The target is a thioredoxin domain-containing protein from Poaceae.

Target sequence: MSLTTNVDVFKPPRRGYYWSYYIITSSQELESALAQTYPVVLMFWASWNEPCRVMMRPFRAMAVAKRWAAIFCQVDVDKFKDIVERYRVEALPTFLLLKQGVEKGRVVGAKVADLRTIIMANI

Starting antibody Fv, with VH and VL each numbered sequentially: VH: QVQLVQSGAEVKKPGASVKVSCKASGYTFTDYYINWMRQAPGQGLEWMGWIDPEDGETTYADKFQGRVTFTLDTSISTAYMELSRLRSDDTAVYYCARPEDGGPPDAAGLEIWGQGTLVTVSS VL: DVVMTQSPLSLPVTLGQPASISCRSSQSLDDDKGVVYLHWYLQKPGQSPQLLIYLELLRASGVPDRFSGSGSGTDFTLKISRVEAEDVGVYYCMQSRQTPPTFGQGTKLEIK

Co-folded model of the target and the binder:
């Protein structure tokens, strides 16, 4: 889903509307998400990586729980090597929490409790 | 600290009305729906409806439609539930609760609960 | 409305032993992304309900890791790996997939 096709995601309405997680399809979509005043949680993943599959359900549940407070995005590392290099992602999965483009937390590996900790501390 | 504090116990006769208050503190009142539940003595929990404190929009469970009214006083961060034409089977503890974070009413579990208000209806 | 059915309704347990509570829904609680809209509460004697598990697998703040949730579709389980005295009370499952949210009948956990 393109961030530009859902007008209400970046100007959140009151109740009755919610954030959804996004699969990033271009570097421009990532820049649009990072330009928002809401925190952004990035999951760097690959379909062939088993720990990423294990983390998908916890990640999506956290996205639902925080959908009026933060934007959750998935970045396929095989498709966006420039973004992977930009954030120096060296293992999978990697989760980044960013506020206005500034990294506030990072979790490397399939560590549900650590991910919840950075989310609760920053959102 | 986040809390919801309810008004004290009430004794009513059949046919009367009761109005239970629920005062919020420690968070931005207009950011979270307020849910109302009740629990008859020795029985389980029953959802009565919710109200959006931002605009006052309500949703009532079908069972209570026409007898229940949710209102607000945002200047004192307080929600109200009024139940009219009381019957003996309306005897219950009434609870207000808000969801985890500012999520939509359908998304998350109810994290913050008031202490409950016993309403006794006796002829 | 989605009907939530708990079993057992009464659960006597010896301290230190595991406990398992089942909850079944009349409709699937999954969304198209695999998120499960099922929550668990504990109501200790004389207290308001407190949230234990939300969205099937997330523990609420302050809830010890001996509590865990599992399941999908229409079948869900709350497990307590080792029951402690403070775990006494009535456990409720609740679905929020469909409006109105609905609760199970409750499971009363008691120490033998």
């Amino acid at each position: 889903m393109s961030l530009t096709t859902n007008v209400d995601v970046f100007k959140p309405p009151r109740r009755g509307y919610y954030w959804s997680y996004y699969i990033i399809t271009s570097s421009q979509e990532l820049e649009s998400a990072l330009a928002q005043t809401y925190p952004v949680v990035l999951m760097f993943w690959a379909s062939w990586n088993e720990p990423c599959r294990v983390m998908m359900r916890p990640f999506r549940a956290m996205a639902v729980a925080k959908r009026w407070a933060a934007i959750f995005c998935q970045v396929d590392v095989d498709k966006f090597k420039d973004i992977v290099e930009r954030y120096r992602v060296e293992a999978l999965p990697t989760f980044l929490l960013l506020k206005q483009g500034v990294e506030k937390g990072r979790v490397v590996g399939a560590k549900v409790a650590d991910l919840r900790t950075i989310i609760m501390a920053n959102i | 600290q986040v809390q919801l504090v309810q008004s004290g116990a009430e004794v009513k006769k059949p046919g009367a009305s009761v109005k239970v208050s629920c005062k919020a503190s420690g968070y931005t009142f207009t950011d979270y729906y307020i849910n109302w539940m009740r629990q008859a003595p020795g029985q389980g929990l029953e959802w009565m409806g919710w109200i959006d404190p931002e605009d006052g929009e309500t949703t009532y469970a079908d069972k209570f439609q026409g007898r229940v009214t949710f209102t607000l006083d945002t200047s004192i961060s307080t929600a109200y539930m009024e139940l009219s034409r009381l019957r003996s089977d309306d005897t219950a503890v009434y609870y207000c609760a808000r969801p985890e974070d500012g999520g939509p009413p359908d998304a998350a579990g109810l994290e913050i609960w008031g202490q409950g208000t016993l309403v006794t209806v006796s002829s | 409305d989605v009907v939530m059915t708990q079993s057992p309704l009464s659960l006597p347990v010896t301290l230190g032993q595991p406990a398992s509570i089942s909850c079944r829904s009349s409709q699937s609680l999954d969304d198209d992304k695999g998120v499960v809209y099922l929550h668990w509460y504990l109501q200790k004697p004389g207290q308001s309900p407190q949230l234990l598990i939300y969205l099937e697998l997330l523990r609420a703040s302050g809830v010890p890791d001996r509590f865990s949730g599992s399941g999908s579709g229409t079948d869900f389980t709350l497990k307590i790996s080792r029951v402690e005295a403070e775990d006494v009370g009535v456990y409720y499952c609740m679905q929020s997939r469909q409006t109105p949210p609905t609760f199970g009948q409750g499971t009363k956990l008691e120490i033998k």

All structures and outcomes here are computed rather than measured, and real binding may differ.

## Trial 1

VH Glu100Phe + VH Pro104Val + VL Leu57Trp is predicted to diminish binding greatly. In the starting design, which remains the template, VH Pro104 rests against target Arg67 and Trp68, VL Leu57 against target Arg57 and Pro58, and VH Glu100 grazes target Met120. The variant cannot be placed reliably, so the loss cannot be traced to any one swap.

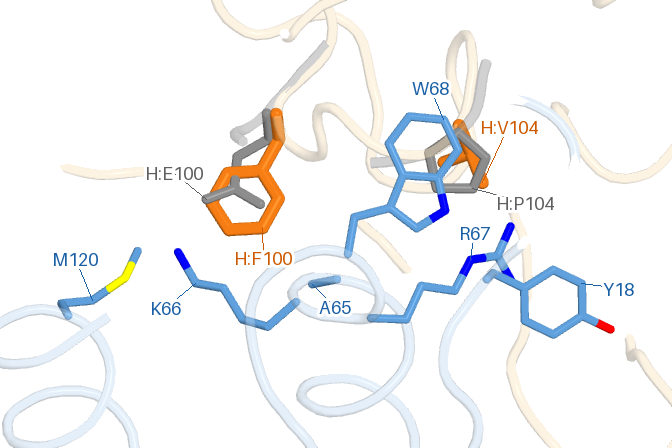
VH Pro104Val and Glu100Phe overlaid on the template's pose near target Arg67, Trp68 and Met120, with old side chains gray, new ones orange and target residues blue. The close-ups each come from a single predicted structure, whose polar contacts are dashed; the description keeps to bonds found in a majority of the models.

## Trial 2

With VL Lys33Met + VL Leu58Val, predicted binding is weaker. VL Met33 keeps the lysine's contacts with target Tyr21 and Arg60 and adds Trp19. VL Leu58 packs against target Ala61 and Met62, whereas the shorter valine only skims Ala61 and Arg116. The pose also shifts, perhaps because this packing loosens.

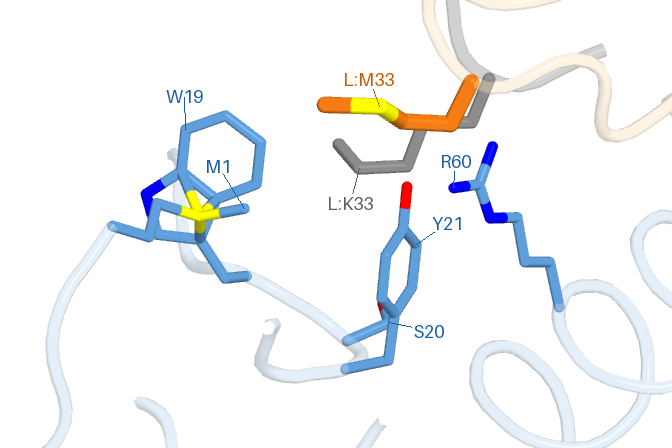
VL Lys33Met beside target Trp19, Tyr21 and Arg60.

## Trial 3

VH Ala107Gly + VL Val36Ser scores above the template and replaces it. VL Val36 only brushes target Arg57, but the polar serine hydrogen-bonds to it. VH Gly107 gives up faint contacts with target Val64 and Arg67, while nearby VH Gly103 gains a backbone-to-backbone hydrogen bond with target Ala65. The serine's bond, a more flexible CDR-H3, or both may be responsible.

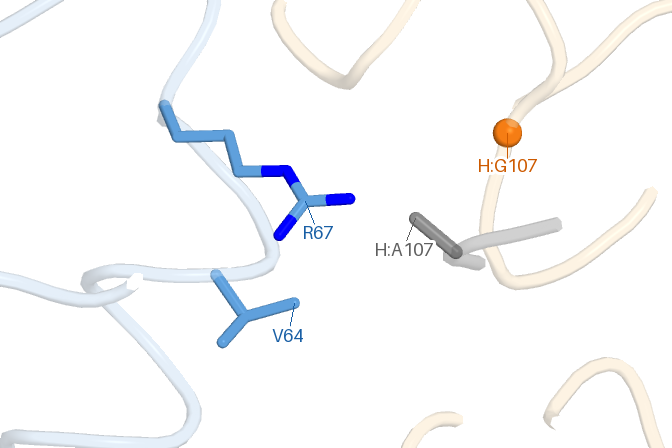
VH Ala107Gly near target Val64 and Arg67.

## Trial 4

The variant VH Tyr33Glu + VH Asp106Arg is predicted to bind more weakly. VH Glu33 loses the tyrosine's light touch on target Arg15. VH Arg106 grazes target Tyr18, as the aspartate does, and also Arg67. Turning a negative charge positive near that arginine may be unfavorable, although the swaps are not tested separately.

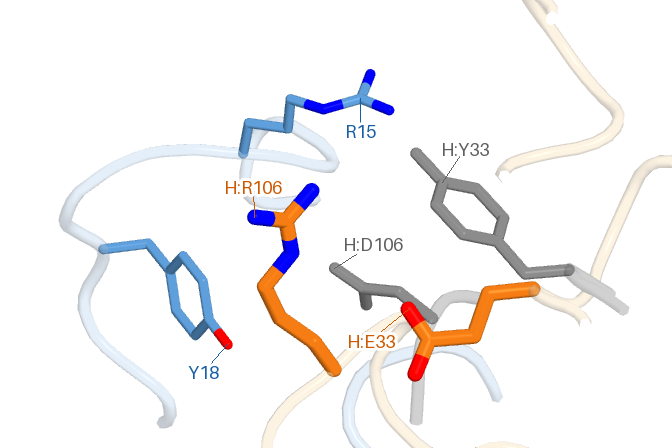
VH Asp106Arg and Tyr33Glu with target Arg15 and Tyr18.

## Trial 5

VH Asp31Glu + VH Gly102Leu + VH Gly103Arg scores below the template. The first two swaps alter only marginal contacts. The third trades the backbone bond with target Ala65 for one with Trp68 and brings a positive charge close to target Arg15. Repulsion and a rearranged CDR-H3 are plausible costs.

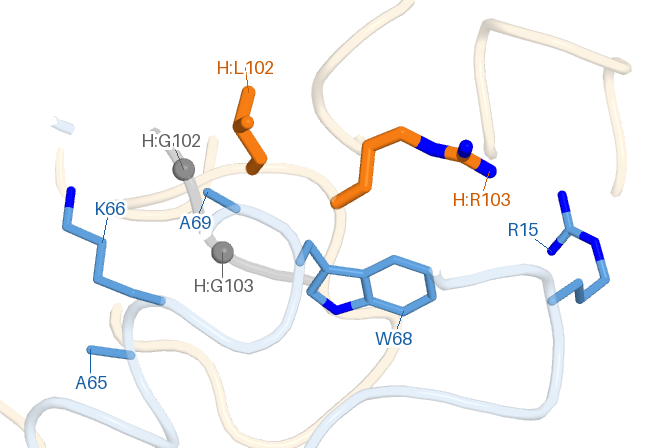
VH Gly102Leu and Gly103Arg among target Arg15, Ala65 and Trp68.

## Trial 6

Predicted binding is far weaker with VH Asp52Asn + VH Gly103Asn + VL Leu55Val. No dependable pose emerges, but the template shows what is at risk. Neutral asparagine cannot reproduce the salt bridge from VH Asp52 to target Arg15, and VH Gly103 bonds to target Ala65. Valine has less reach than VL Leu55, which covers target Ala61, Val64 and Ala65.

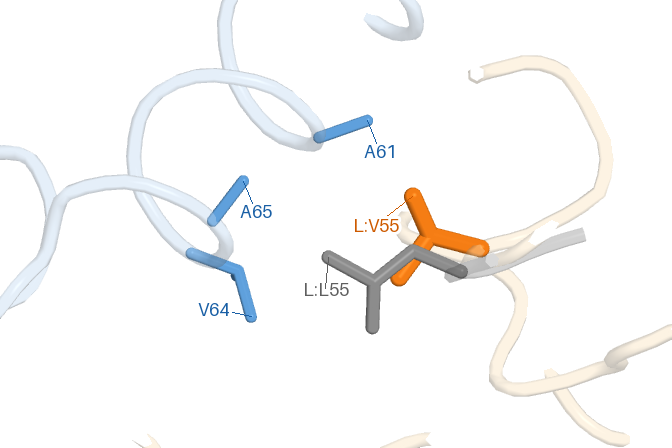
VL Leu55Val with target Ala61, Val64 and Ala65.

## Trial 7

VH Asp52Gly + VH Gly102Pro leaves predicted binding about the same, and the template stays. The salt bridge from VH Asp52 to target Arg15 disappears, but VH Glu57 forms one instead, which may compensate. VH Pro102, like the glycine, scarcely meets the target. CDR-H3 loses backbone bonds to target Ala65 and Lys66, while VH Asp101 gains a salt bridge to that lysine.

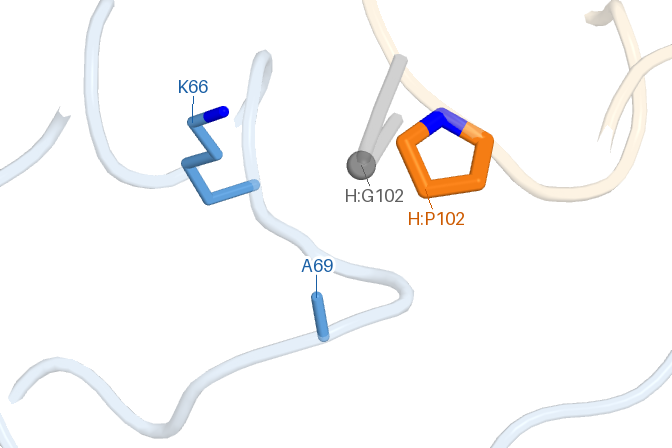
VH Gly102Pro near target Lys66 and Ala69.

## Trial 8

VL Val35Trp + VL Glu56Ser scores far below the template. VL Val35 fits against Arg60, Ala61 and Val64 on a target helix, and VL Glu56 pairs with target Arg57. Tryptophan may be too bulky, and serine lacks the charge for a salt bridge. Without a trustworthy pose for the variant, both explanations remain tentative.

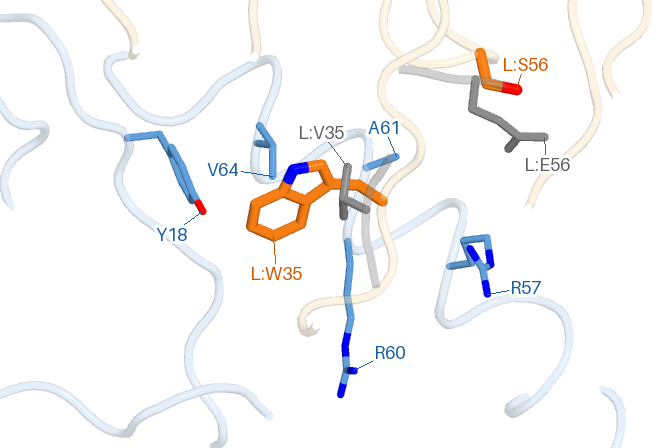
VL Val35Trp and Glu56Ser with target Arg57, Arg60, Ala61 and Val64.

## Trial 9

VH Gly103Ser + VL Leu58Phe is predicted to diminish binding sharply, and the variant's placement is uncertain. Serine could restrict the backbone through which VH Gly103 bonds to target Ala65. A rigid aromatic ring might also fit poorly where VL Leu58 meets target Ala61 and Met62.

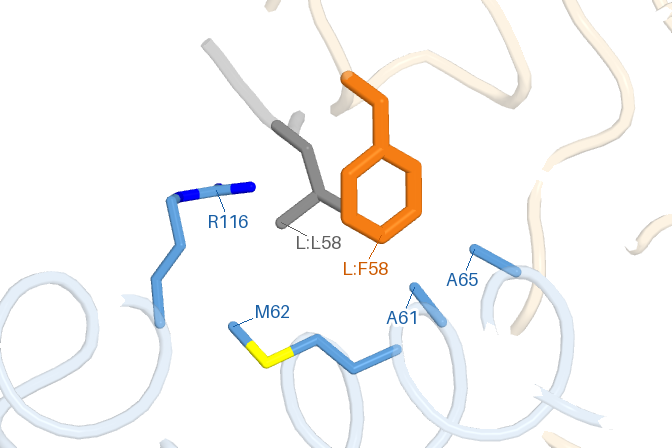
VL Leu58Phe beside target Ala61, Met62 and Arg116.

## Trial 10

With VH Glu54Asp + VH Glu100Leu + VL Tyr37Leu, the Fv is predicted to bind much more weakly. VH Asp54 still lies against target Arg15 but loses the salt bridge, probably because it is one carbon shorter. VL Leu37 hardly reaches target Val64, which the tyrosine packs against. Either residue at VH position 100 merely grazes target Ala65, making the two shortened side chains the likelier causes.

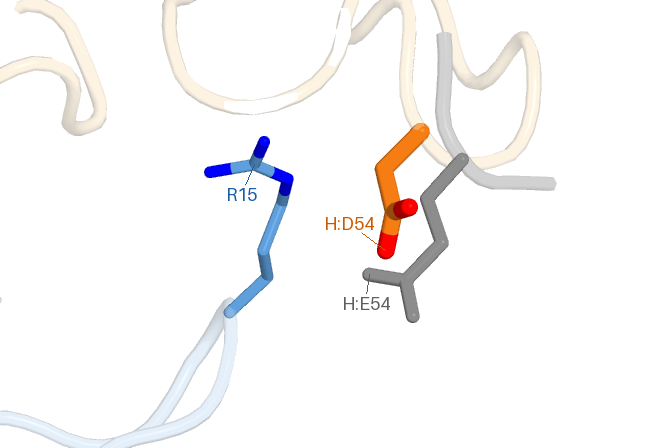
VH Glu54Asp next to target Arg15.

## Trial 11

VL Lys33Ile is predicted to boost binding, giving a new template. Isoleucine preserves both the packing against target Tyr21 and the backbone hydrogen bond to Arg60, and it now packs against Arg60 too. Because the swap is made alone, the gain belongs to it, most likely through the closer fit of a branched, nonpolar side chain.

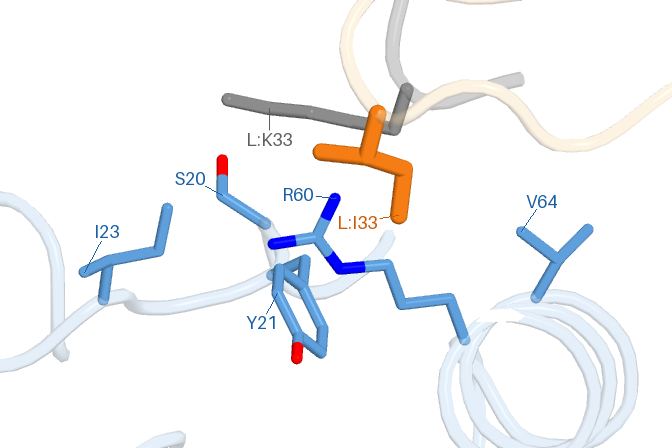
VL Lys33Ile among target Tyr21, Ile23, Arg60 and Val64.

## Trial 12

For VH Glu100Tyr + VH Gly102Asp + VL Asp31Leu, predicted binding is weaker. All three original residues touch the target only lightly. VH Tyr100 now packs against target Ala65 and VH Asp102 makes a backbone hydrogen bond to target Trp68, while VL Leu31 loses a faint contact with target Val64. These contacts do not explain the decline.

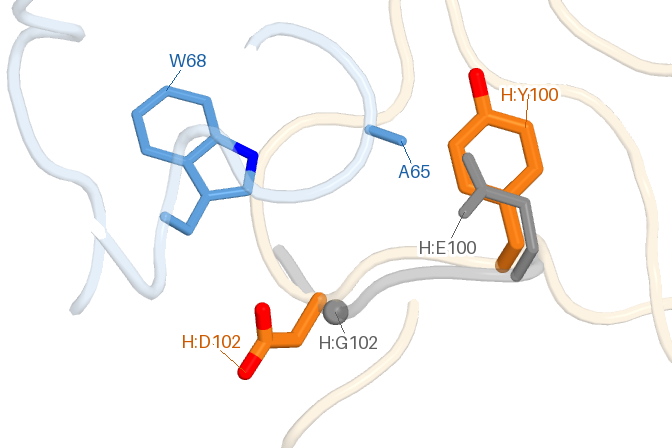
VH Gly102Asp and Glu100Tyr with target Ala65 and Trp68.

## Trial 13

VH Gly107Ile + VL Tyr37Phe scores about level with the template and is not carried forward. VH Ile107 loses a glancing contact with target Arg67. VL Phe37 cannot make the tyrosine's hydrogen bond to that arginine but still covers target Val64. Taken with the leucine of trial 10, this suggests that the ring matters more than the hydroxyl.

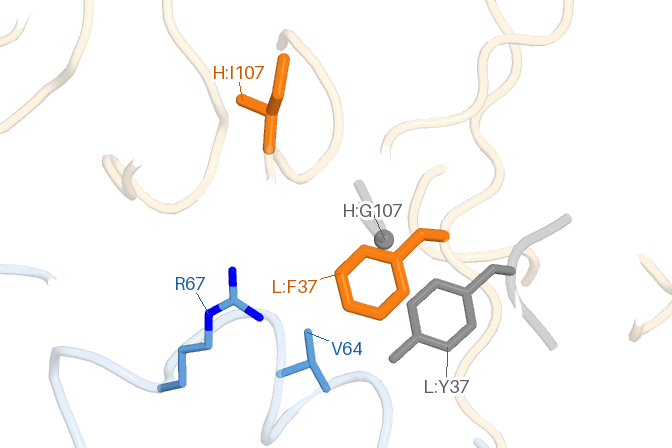
VL Tyr37Phe and VH Gly107Ile near target Val64 and Arg67.

## Trial 14

VH Gly102Lys + VH Ala108Gln + VL Pro101Ser is predicted to bind more tightly, and all three swaps are kept. VH Lys102 brushes target Trp68 as the glycine does, and VH Gln108 gains a similarly faint touch. VL position 101 has no lasting target contact before or after. The contacts offer no clear reason for the gain.

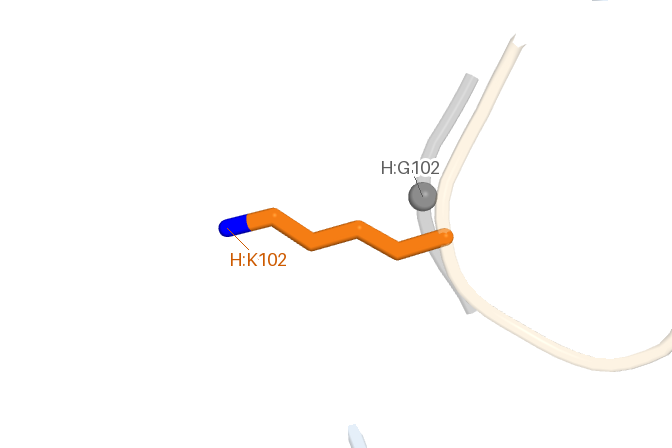
VH Gly102Lys, with no target residue close enough to be drawn.

## The resulting design

The best design comes from trial 14 and scores far above the start, with a confidently predicted interface. It carries VH Gly102Lys + Ala107Gly + Ala108Gln and VL Lys33Ile + Val36Ser + Pro101Ser.

Final sequence: VH: QVQLVQSGAEVKKPGASVKVSCKASGYTFTDYYINWMRQAPGQGLEWMGWIDPEDGETTYADKFQGRVTFTLDTSISTAYMELSRLRSDDTAVYYCARPEDKGPPDGQGLEIWGQGTLVTVSS VL: DVVMTQSPLSLPVTLGQPASISCRSSQSLDDDIGVSYLHWYLQKPGQSPQLLIYLELLRASGVPDRFSGSGSGTDFTLKISRVEAEDVGVYYCMQSRQTPSTFGQGTKLEIK

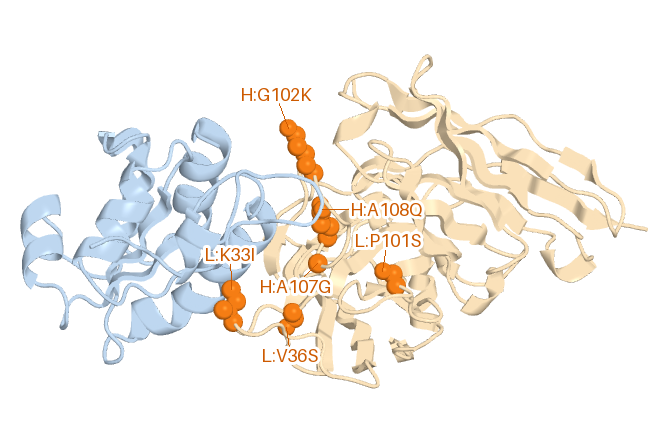
The whole final complex, with the target pale blue, the binder pale orange and side chains that differ from the start as orange spheres.

The predictions favor a close nonpolar fit along the target helix from Arg57 to Ala65. Medium-sized aliphatic side chains supply it at VL Ile33, Val35, Leu55, Leu57 and Leu58, joined by an aromatic ring at VL position 37.

Around this patch, they favor acidic or hydrogen-bonding partners for the target's arginines. VL Glu56 and Ser36 engage target Arg57, VH Asp106 pairs with target Arg67, and VH Glu54 and Asp52 meet target Arg15, though VH Asp52 appears replaceable when another acid takes over.

The changes to avoid are inferred from combined swaps, so they are less certain. The predictions disfavor bulky aromatics at VL positions 35, 57 and 58, and shorter side chains at VL positions 37, 55 and 58 or VH position 54. They also favor keeping glycine at VH position 103 and placing no new positive charge beside target Arg15 or Arg67.